Minibinder design against a bacterial PqqD family protein

Target sequence: MTVMAQVEGLDINEVQDGYVVYQPSQDRVHYLNTTAAVIFEYCDGLQSADEIIAQVASAFDVPAERQGEIRQCLDNLVREGLVAPKA

Starting binder sequence: MNPAEKFLARRFRIDFNFHRGLGDSEEEAIRAAYRIEFRPSAVIKKLFIKVVEELGYKGVEEIIKDEPDNN

Backbone model:
């Protein structure tokens, strides 16, 4: 079972409507808006991608036909190296 | 704002900005925030309108008028 977790070693700073995340391994700074920040917080190393998407959709009243938009945001977090799948 | 209104404003900002970042229009995001937090009664509806208009949004009552209330 694959779960999604925030990558270790990130320097996370809360700002008014999201996060500024410094990634020392890549020497990169990321801004996460509220949408990305919420999804990022659900990536606790205990839930699968499908579970995270369903929980975020339920918490924010996102209809089933739009849950792919949440998945795209989660996929972007993985692509940027902020979230990783774990076995 | 009193403490209860400030709490509701913080909840609104999270719900609203989540939906704006998902691509929803301002009106759609206000409507979604109302469905998430404030739909059960006429008293809560009036408080939502007051708080959201104090945050600078206009036409809030018209935006949410068709959302269900509790009987």
């Amino acid at each position: 079972m694959t779960v999604m977790a925030q990558v270790e070693g990130l320097d996370i700073n809360e700002v008014q409507d999201g996060y500024v995340v410094y990634q020392p391994s890549q020497d990169r700074v990321h801004y996460l808006n509220t949408t990305a920040a919420v999804i990022f917080e659900y990536c606790d190393g205990l839930q699968s991608a499908d579970e995270i998407i369903a929980q975020v959709a339920s918490a924010f009243d996102v209809p089933a036909e739009r849950q792919g938009e949440i998945r795209q945001c989660l996929d972007n977090l993985v692509r940027e190296g902020l979230v990783a799948p774990k076995a | 704002m009193n403490p209860a209104e400030k709490f509701l404003a913080r909840r609104f900002r999270i719900d609203f900005n989540f939906h704006r970042g998902l691509g929803d229009s301002e009106e759609e995001a206000i409507r979604a925030a109302y469905r998430i937090e404030f739909r059960p009664s006429a008293v809560i509806k009036k408080l939502f309108i007051k708080v959201v208009e104090e945050l600078g949004y206009k036409g809030v009552e018209e935006i949410i008028k068709d959302e269900p209330d509790n009987n």

All structures and effects on binding described here are computed predictions, not measurements.

1. The first variant combines Phe38Lys in binder helix 2 with Glu53Lys in helix 3, and it ranks higher than the starting design. Neither position holds a steady contact with the target before or after. The added positive charge may suit this acidic target, but that is an inference, and the two effects cannot be separated. This variant becomes the current lead.

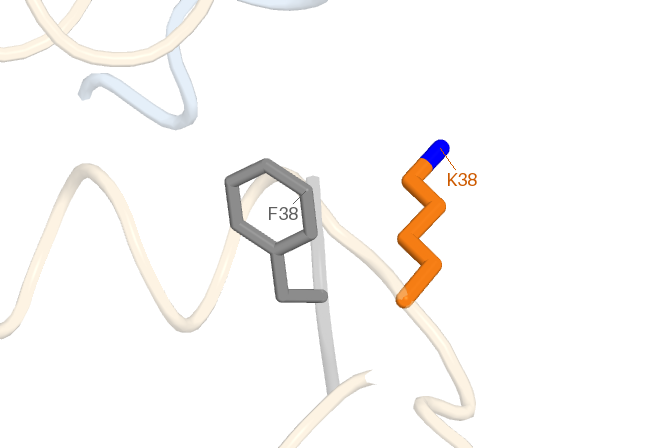
Phe38Lys, with the old binder laid onto the new pose; close-ups show the old side chain in gray, the new one in orange and target residues, when near enough, in blue. Throughout, dashed lines are the polar contacts of just the one model drawn; only those that persist from model to model count as bonds in the text.

2. His19Gln, in binder helix 1, sends computed binding sharply down. The histidine hydrogen-bonds to the backbone of target Phe60, whereas the glutamine variant cannot be placed reliably on the target. Glutamine can also form hydrogen bonds, so the shape and bonding geometry of the imidazole ring probably matter. His19 stays.

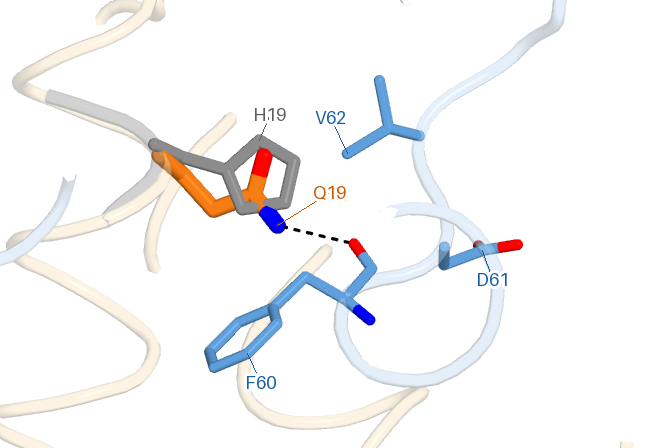
His19Gln beside target Phe60, Asp61 and Val62.

3. Together, Gly21Asn and Leu22Ser at the end of helix 1 are predicted to be very harmful. In the current lead, Gly21 grazes target Asn33 and Thr35, while Leu22 rests against target Val62, Arg66 and Glu69. The variant has no dependable bound model and is dropped. Crowding at position 21, lost nonpolar surface at position 22, or both could be responsible.

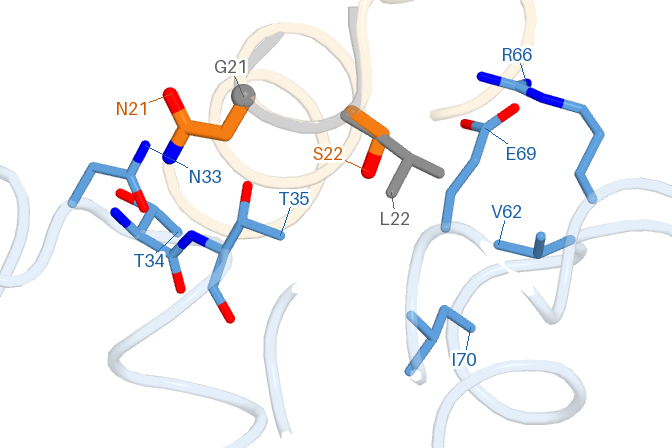
Gly21Asn and Leu22Ser laid onto the earlier pose, near target Asn33, Thr35, Val62, Arg66 and Glu69.

4. Phe18Trp, in helix 1, ranks far below the current lead. Binder Phe18 nestles among target Thr35, Val38, Val56 and Phe60 and makes a backbone hydrogen bond to Thr35. With tryptophan, the binding mode becomes uncertain, suggesting that the larger double ring does not fit this mostly hydrophobic pocket. Phenylalanine is retained.

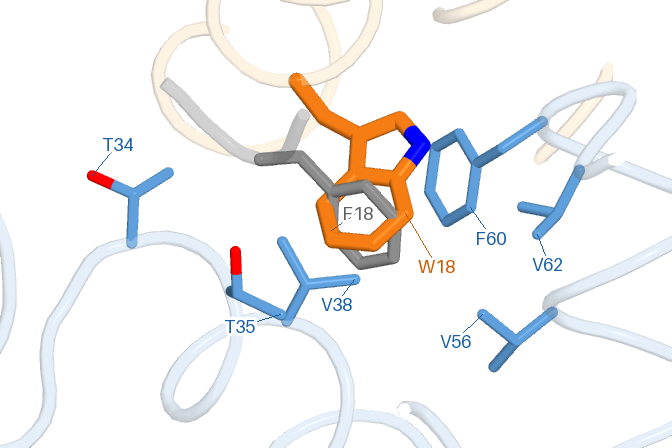
Phe18Trp among target Thr35, Val38, Val56 and Phe60.

5. Pro40Lys, in helix 2, is expected to enhance affinity greatly. The proline has no steady target contact, and the lysine only brushes target Ala59. Elsewhere, binder Arg39 gains a hydrogen bond to the backbone of target Ser58, and binder Leu22 loses its packing against target Val62. Proline lacks the amide hydrogen that a regular helix uses, so removing it may let this segment settle against the target. The variant becomes the current lead.

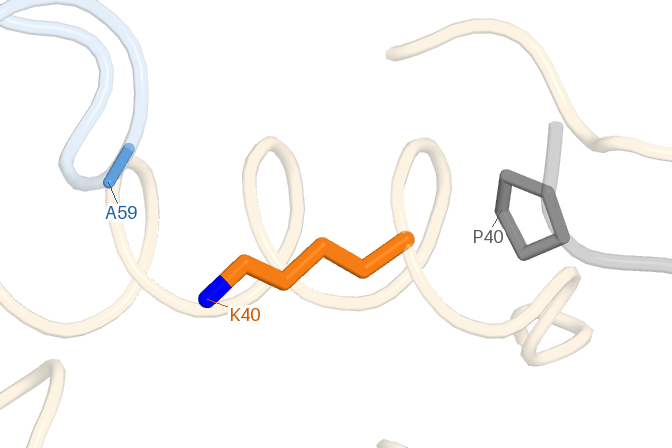
Pro40Lys near target Ala59, with the old binder laid onto the new pose.

6. With Asp15Lys, Phe18Leu and His19Phe in helix 1, computed binding falls steeply. In the current lead, all three positions meet target Phe60: Asp15 lightly, Phe18 by packing and His19 through its hydrogen bond. No trustworthy complex emerges for the variant, which is set aside. A phenylalanine side chain cannot make the histidine's bond, and leucine offers the pocket less surface, but no single substitution can be blamed.

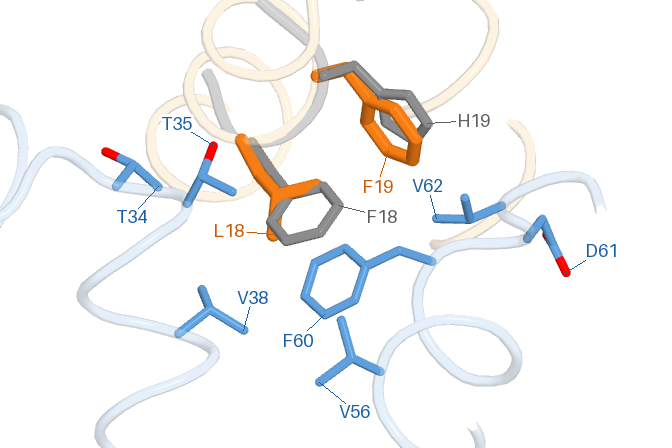
Phe18Leu and His19Phe with target Thr35, Val38, Val56, Phe60 and Asp61.

7. Tyr57Phe, in a binder loop, is predicted to be helpful. The substitution removes only a hydroxyl group, and neither ring makes a lasting contact with the target, so the contacts do not explain the gain. Phe57 is carried forward.

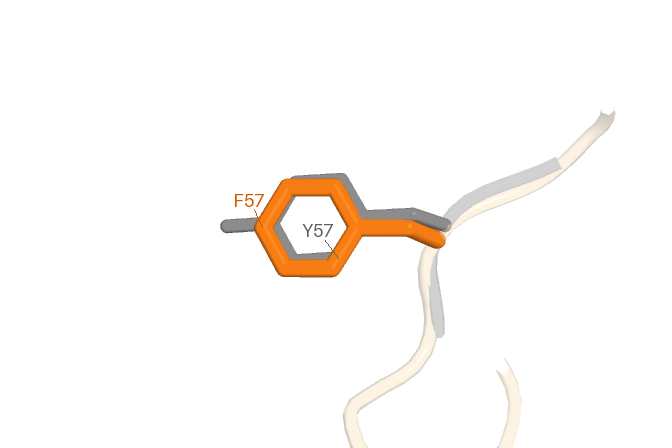
Tyr57Phe, with no target residue close enough to draw.

8. Ile36Ala, in helix 2, ranks much lower and is not kept. Isoleucine packs against target Phe60, whereas alanine only skims target Ala59 and Asp61. The binder also loses the Arg35 salt bridge to target Asp61, the Arg39 bond to target Ser58 and the Lys40 contact with target Ala59. The bulk of Ile36 seems to seat this whole stretch of helix.

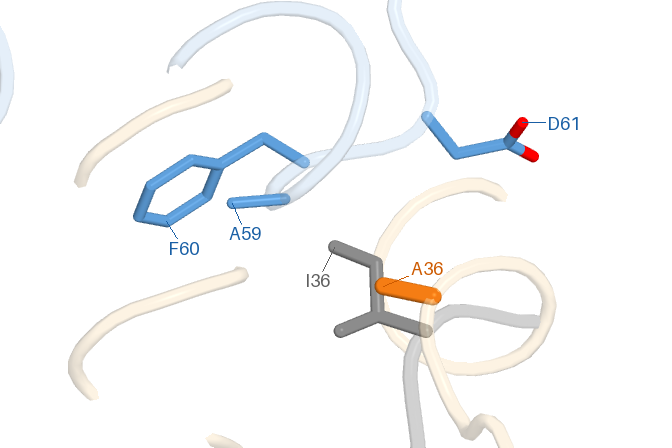
Ile36Ala opposite target Ala59, Phe60 and Asp61.

9. Ala33Ser, also in helix 2, is predicted to be harmless, leaving the ranking about the same. Neither residue engages the target. Binder Arg35 gains packing against target Asp61, while binder Lys40 loses its contact with target Ala59, which suggests that this light contact is dispensable. The current lead keeps Ala33.

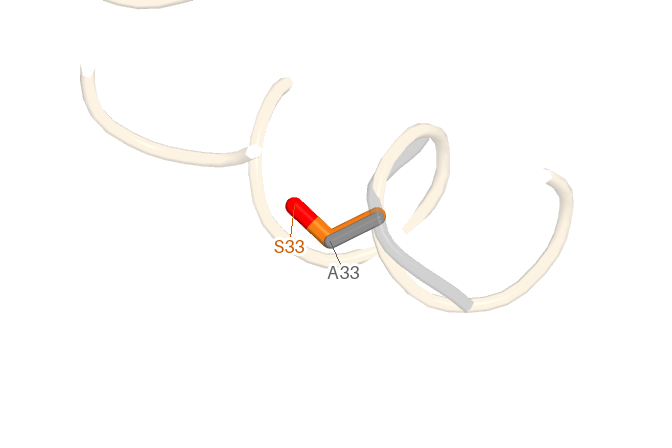
Ala33Ser, with no target residue within drawing range.

10. Ile36Met is expected to reduce affinity substantially. Methionine still lies against target Phe60, but binder Arg35 loses its salt bridge to target Asp61, and binder Lys40 leaves target Ala59. Hydrophobic contact alone appears insufficient: a flexible, unbranched chain may position the helix less well than isoleucine does. Ile36 remains.

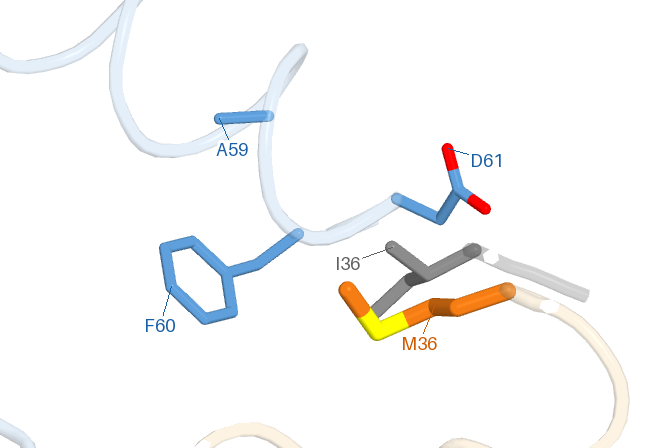
Ile36Met beside target Ala59, Phe60 and Asp61.

11. Computed binding goes down with Arg39Glu in helix 2. The arginine hydrogen-bonds to the backbone of target Ser58, while glutamate finds no steady partner. It cannot donate a hydrogen bond to a backbone carbonyl, and its negative charge is probably unwelcome near target Asp61. The substitution is discarded.

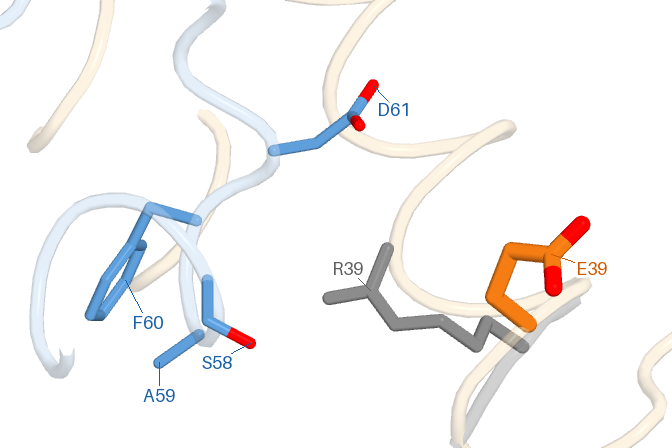
Arg39Glu with target Ser58, Ala59, Phe60 and Asp61.

12. Ile36Val ranks lower than the current lead, though the penalty is smaller than with alanine or methionine. Valine keeps the packing against target Phe60 and also meets target Asp61. It shares isoleucine's beta branching but is one carbon smaller, so a reasonable reading is that both branching and volume count here. Isoleucine is kept.

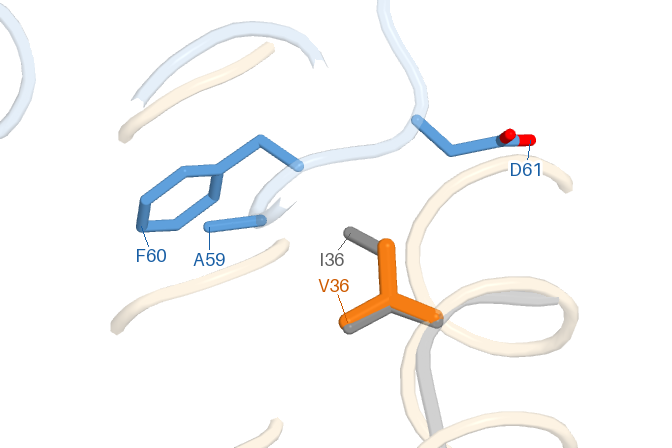
Ile36Val next to target Ala59, Phe60 and Asp61.

13. Asp24Gln, in the loop after binder helix 1, is predicted to be harmful. The salt bridge to target Arg66 gives way to simple packing against that residue. Binder Phe18 gains contact with target Val62, and binder Lys40 loses contact with target Ala59. A neutral amide is probably a poor replacement for the charge pair, and Asp24 stays.

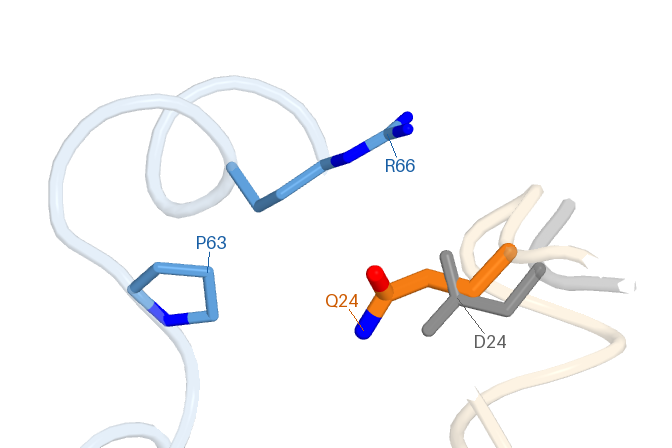
Asp24Gln near target Pro63 and Arg66.

14. A variant with Pro3Gln in helix 1 and Leu47Gln and Val51Ile in helix 3 ranks higher. None of these positions has a steady target contact in either design. An effect on the binder's own fold is possible, but this comparison cannot assign it to one substitution. All three pass into the current lead.

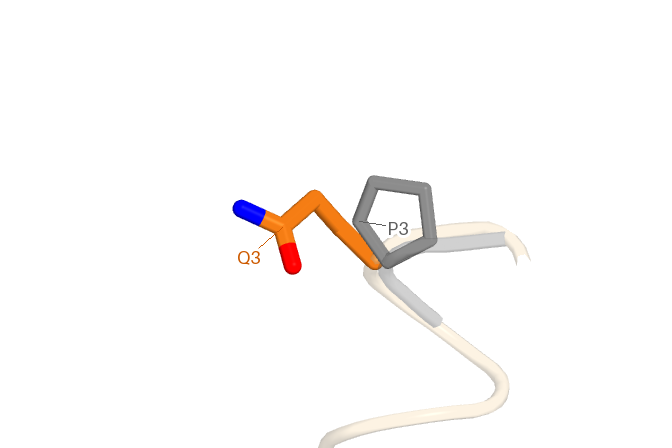
Pro3Gln, with no target residue near enough to show.

15. Gln47Leu, which restores the starting residue in helix 3, lowers computed binding by a wide margin. This isolates position 47 and shows that glutamine is favored there, at least alongside binder Gln3 and Ile51. Neither side chain makes a persistent target contact, so the interface offers no explanation. Gln47 is retained.

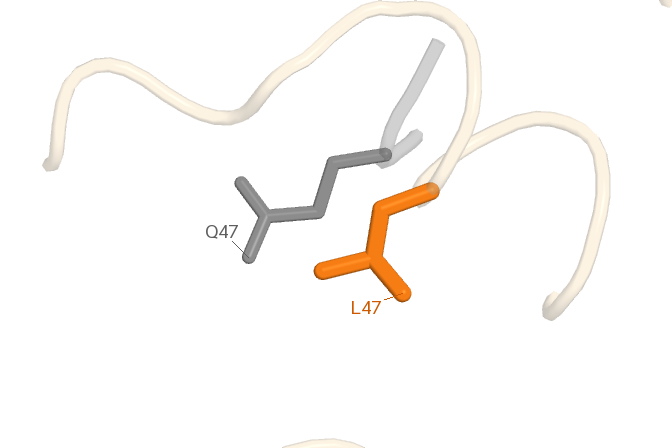
Gln47Leu, with no target residue close enough to appear.

16. Pairing Phe18Met with Ile36Val is expected to reduce affinity greatly. Met18 keeps the backbone bond to target Thr35 and the packing against Thr35, Val38 and Phe60, but misses Val56. Val36 meets target Phe60 only, whereas Ile36 in the current lead also reaches Asp61. Binder Ile14 comes away from target Phe60, and binder Arg39 loses the salt bridge it now makes with target Asp61. A new salt bridge from binder Arg10 to target Glu14 does not compensate, nor does packing of binder His19 and Leu22 against target Val62 and Ile70, respectively. Valine alone is unfavorable in an earlier lead, so methionine's share of the loss is uncertain. Neither is kept.

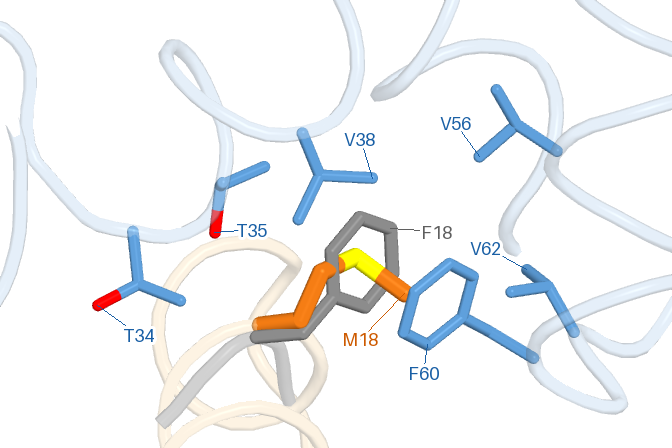
Phe18Met among target Thr35, Val38, Val56 and Phe60.

17. Arg35Tyr, in helix 2, ranks lower. Arginine forms a salt bridge with target Asp61, which tyrosine scarcely reaches. This acidic loop residue appears to prefer a long, positively charged partner to a neutral aromatic ring, and the current lead keeps Arg35.

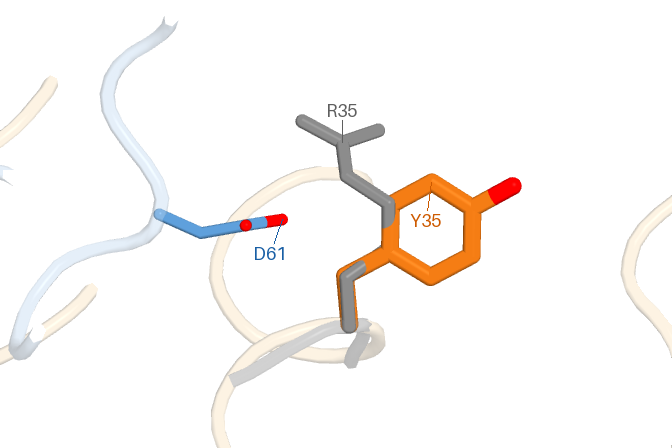
Arg35Tyr beside target Asp61.

18. Asn17Tyr, in helix 1, leaves computed binding essentially unchanged. The binder's asparagine hydrogen-bonds to target Asp17 and rests on target Thr34; tyrosine packs against both without the bond. The added surface may offset the lost bond, or the bond may contribute little. The substitution is not adopted.

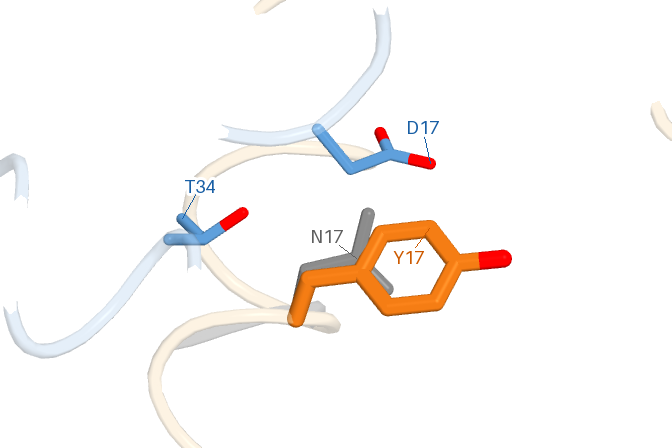
Binder Asn17Tyr with target Asp17 and Thr34.

19. His19Val is predicted to be strongly harmful. Valine's side chain cannot hydrogen-bond to the backbone of target Phe60 and makes no other steady target contact. The salt bridge from binder Arg35 to target Asp61 disappears too. Together with the glutamine result, this suggests that histidine's particular reach and polarity help align the binder on this part of the target. His19 stays.

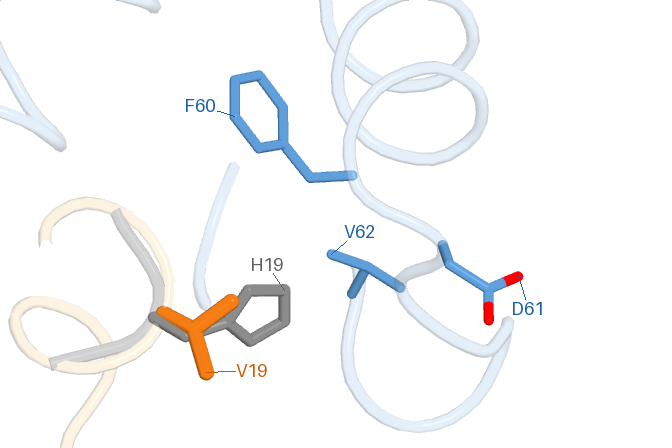
His19Val near target Phe60, Asp61 and Val62.

The best design overall is variant 14, which ranks far above the start and has a confidently predicted interface. It carries Pro3Gln, Phe38Lys, Pro40Lys, Leu47Gln, Val51Ile, Glu53Lys and Tyr57Phe.

Final binder sequence: MNQAEKFLARRFRIDFNFHRGLGDSEEEAIRAAYRIEKRKSAVIKKQFIKIVKELGFKGVEEIIKDEPDNN

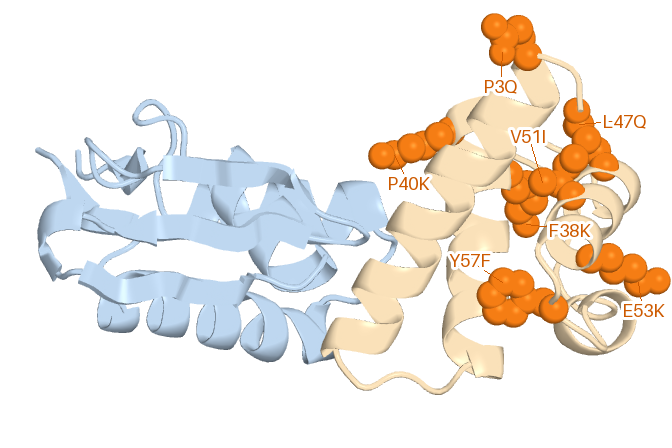
The final complex, with the target in pale blue, the binder in pale orange and side chains that differ from the start as orange spheres.

The predictions favor a binder that fits closely around target Phe60. On the binder, that means phenylalanine at 18 for the pocket Phe60 forms with target Thr35, Val38 and Val56, histidine at 19 for the Phe60 backbone, and isoleucine at 36 for branched hydrophobic packing. Binder Ile14 also lies against Phe60, and Leu22 ends up against target Thr35 and Glu69. Around this core, complementary charges are favored: binder Asp24 for target Arg66, and binder Arg35 and Arg39 for target Asp61. Binder positions 17 and 33 tolerate the substitutions tried.

The predicted gains come from positions with little or no target contact, most clearly lysine in place of proline at 40 and glutamine in place of leucine at 47. The predictions argue against enlarging the binder's Phe18, replacing His19, shortening or unbranching Ile36, changing Gly21 and Leu22 together to polar residues, and removing or reversing the charges that face target Asp61 and Arg66.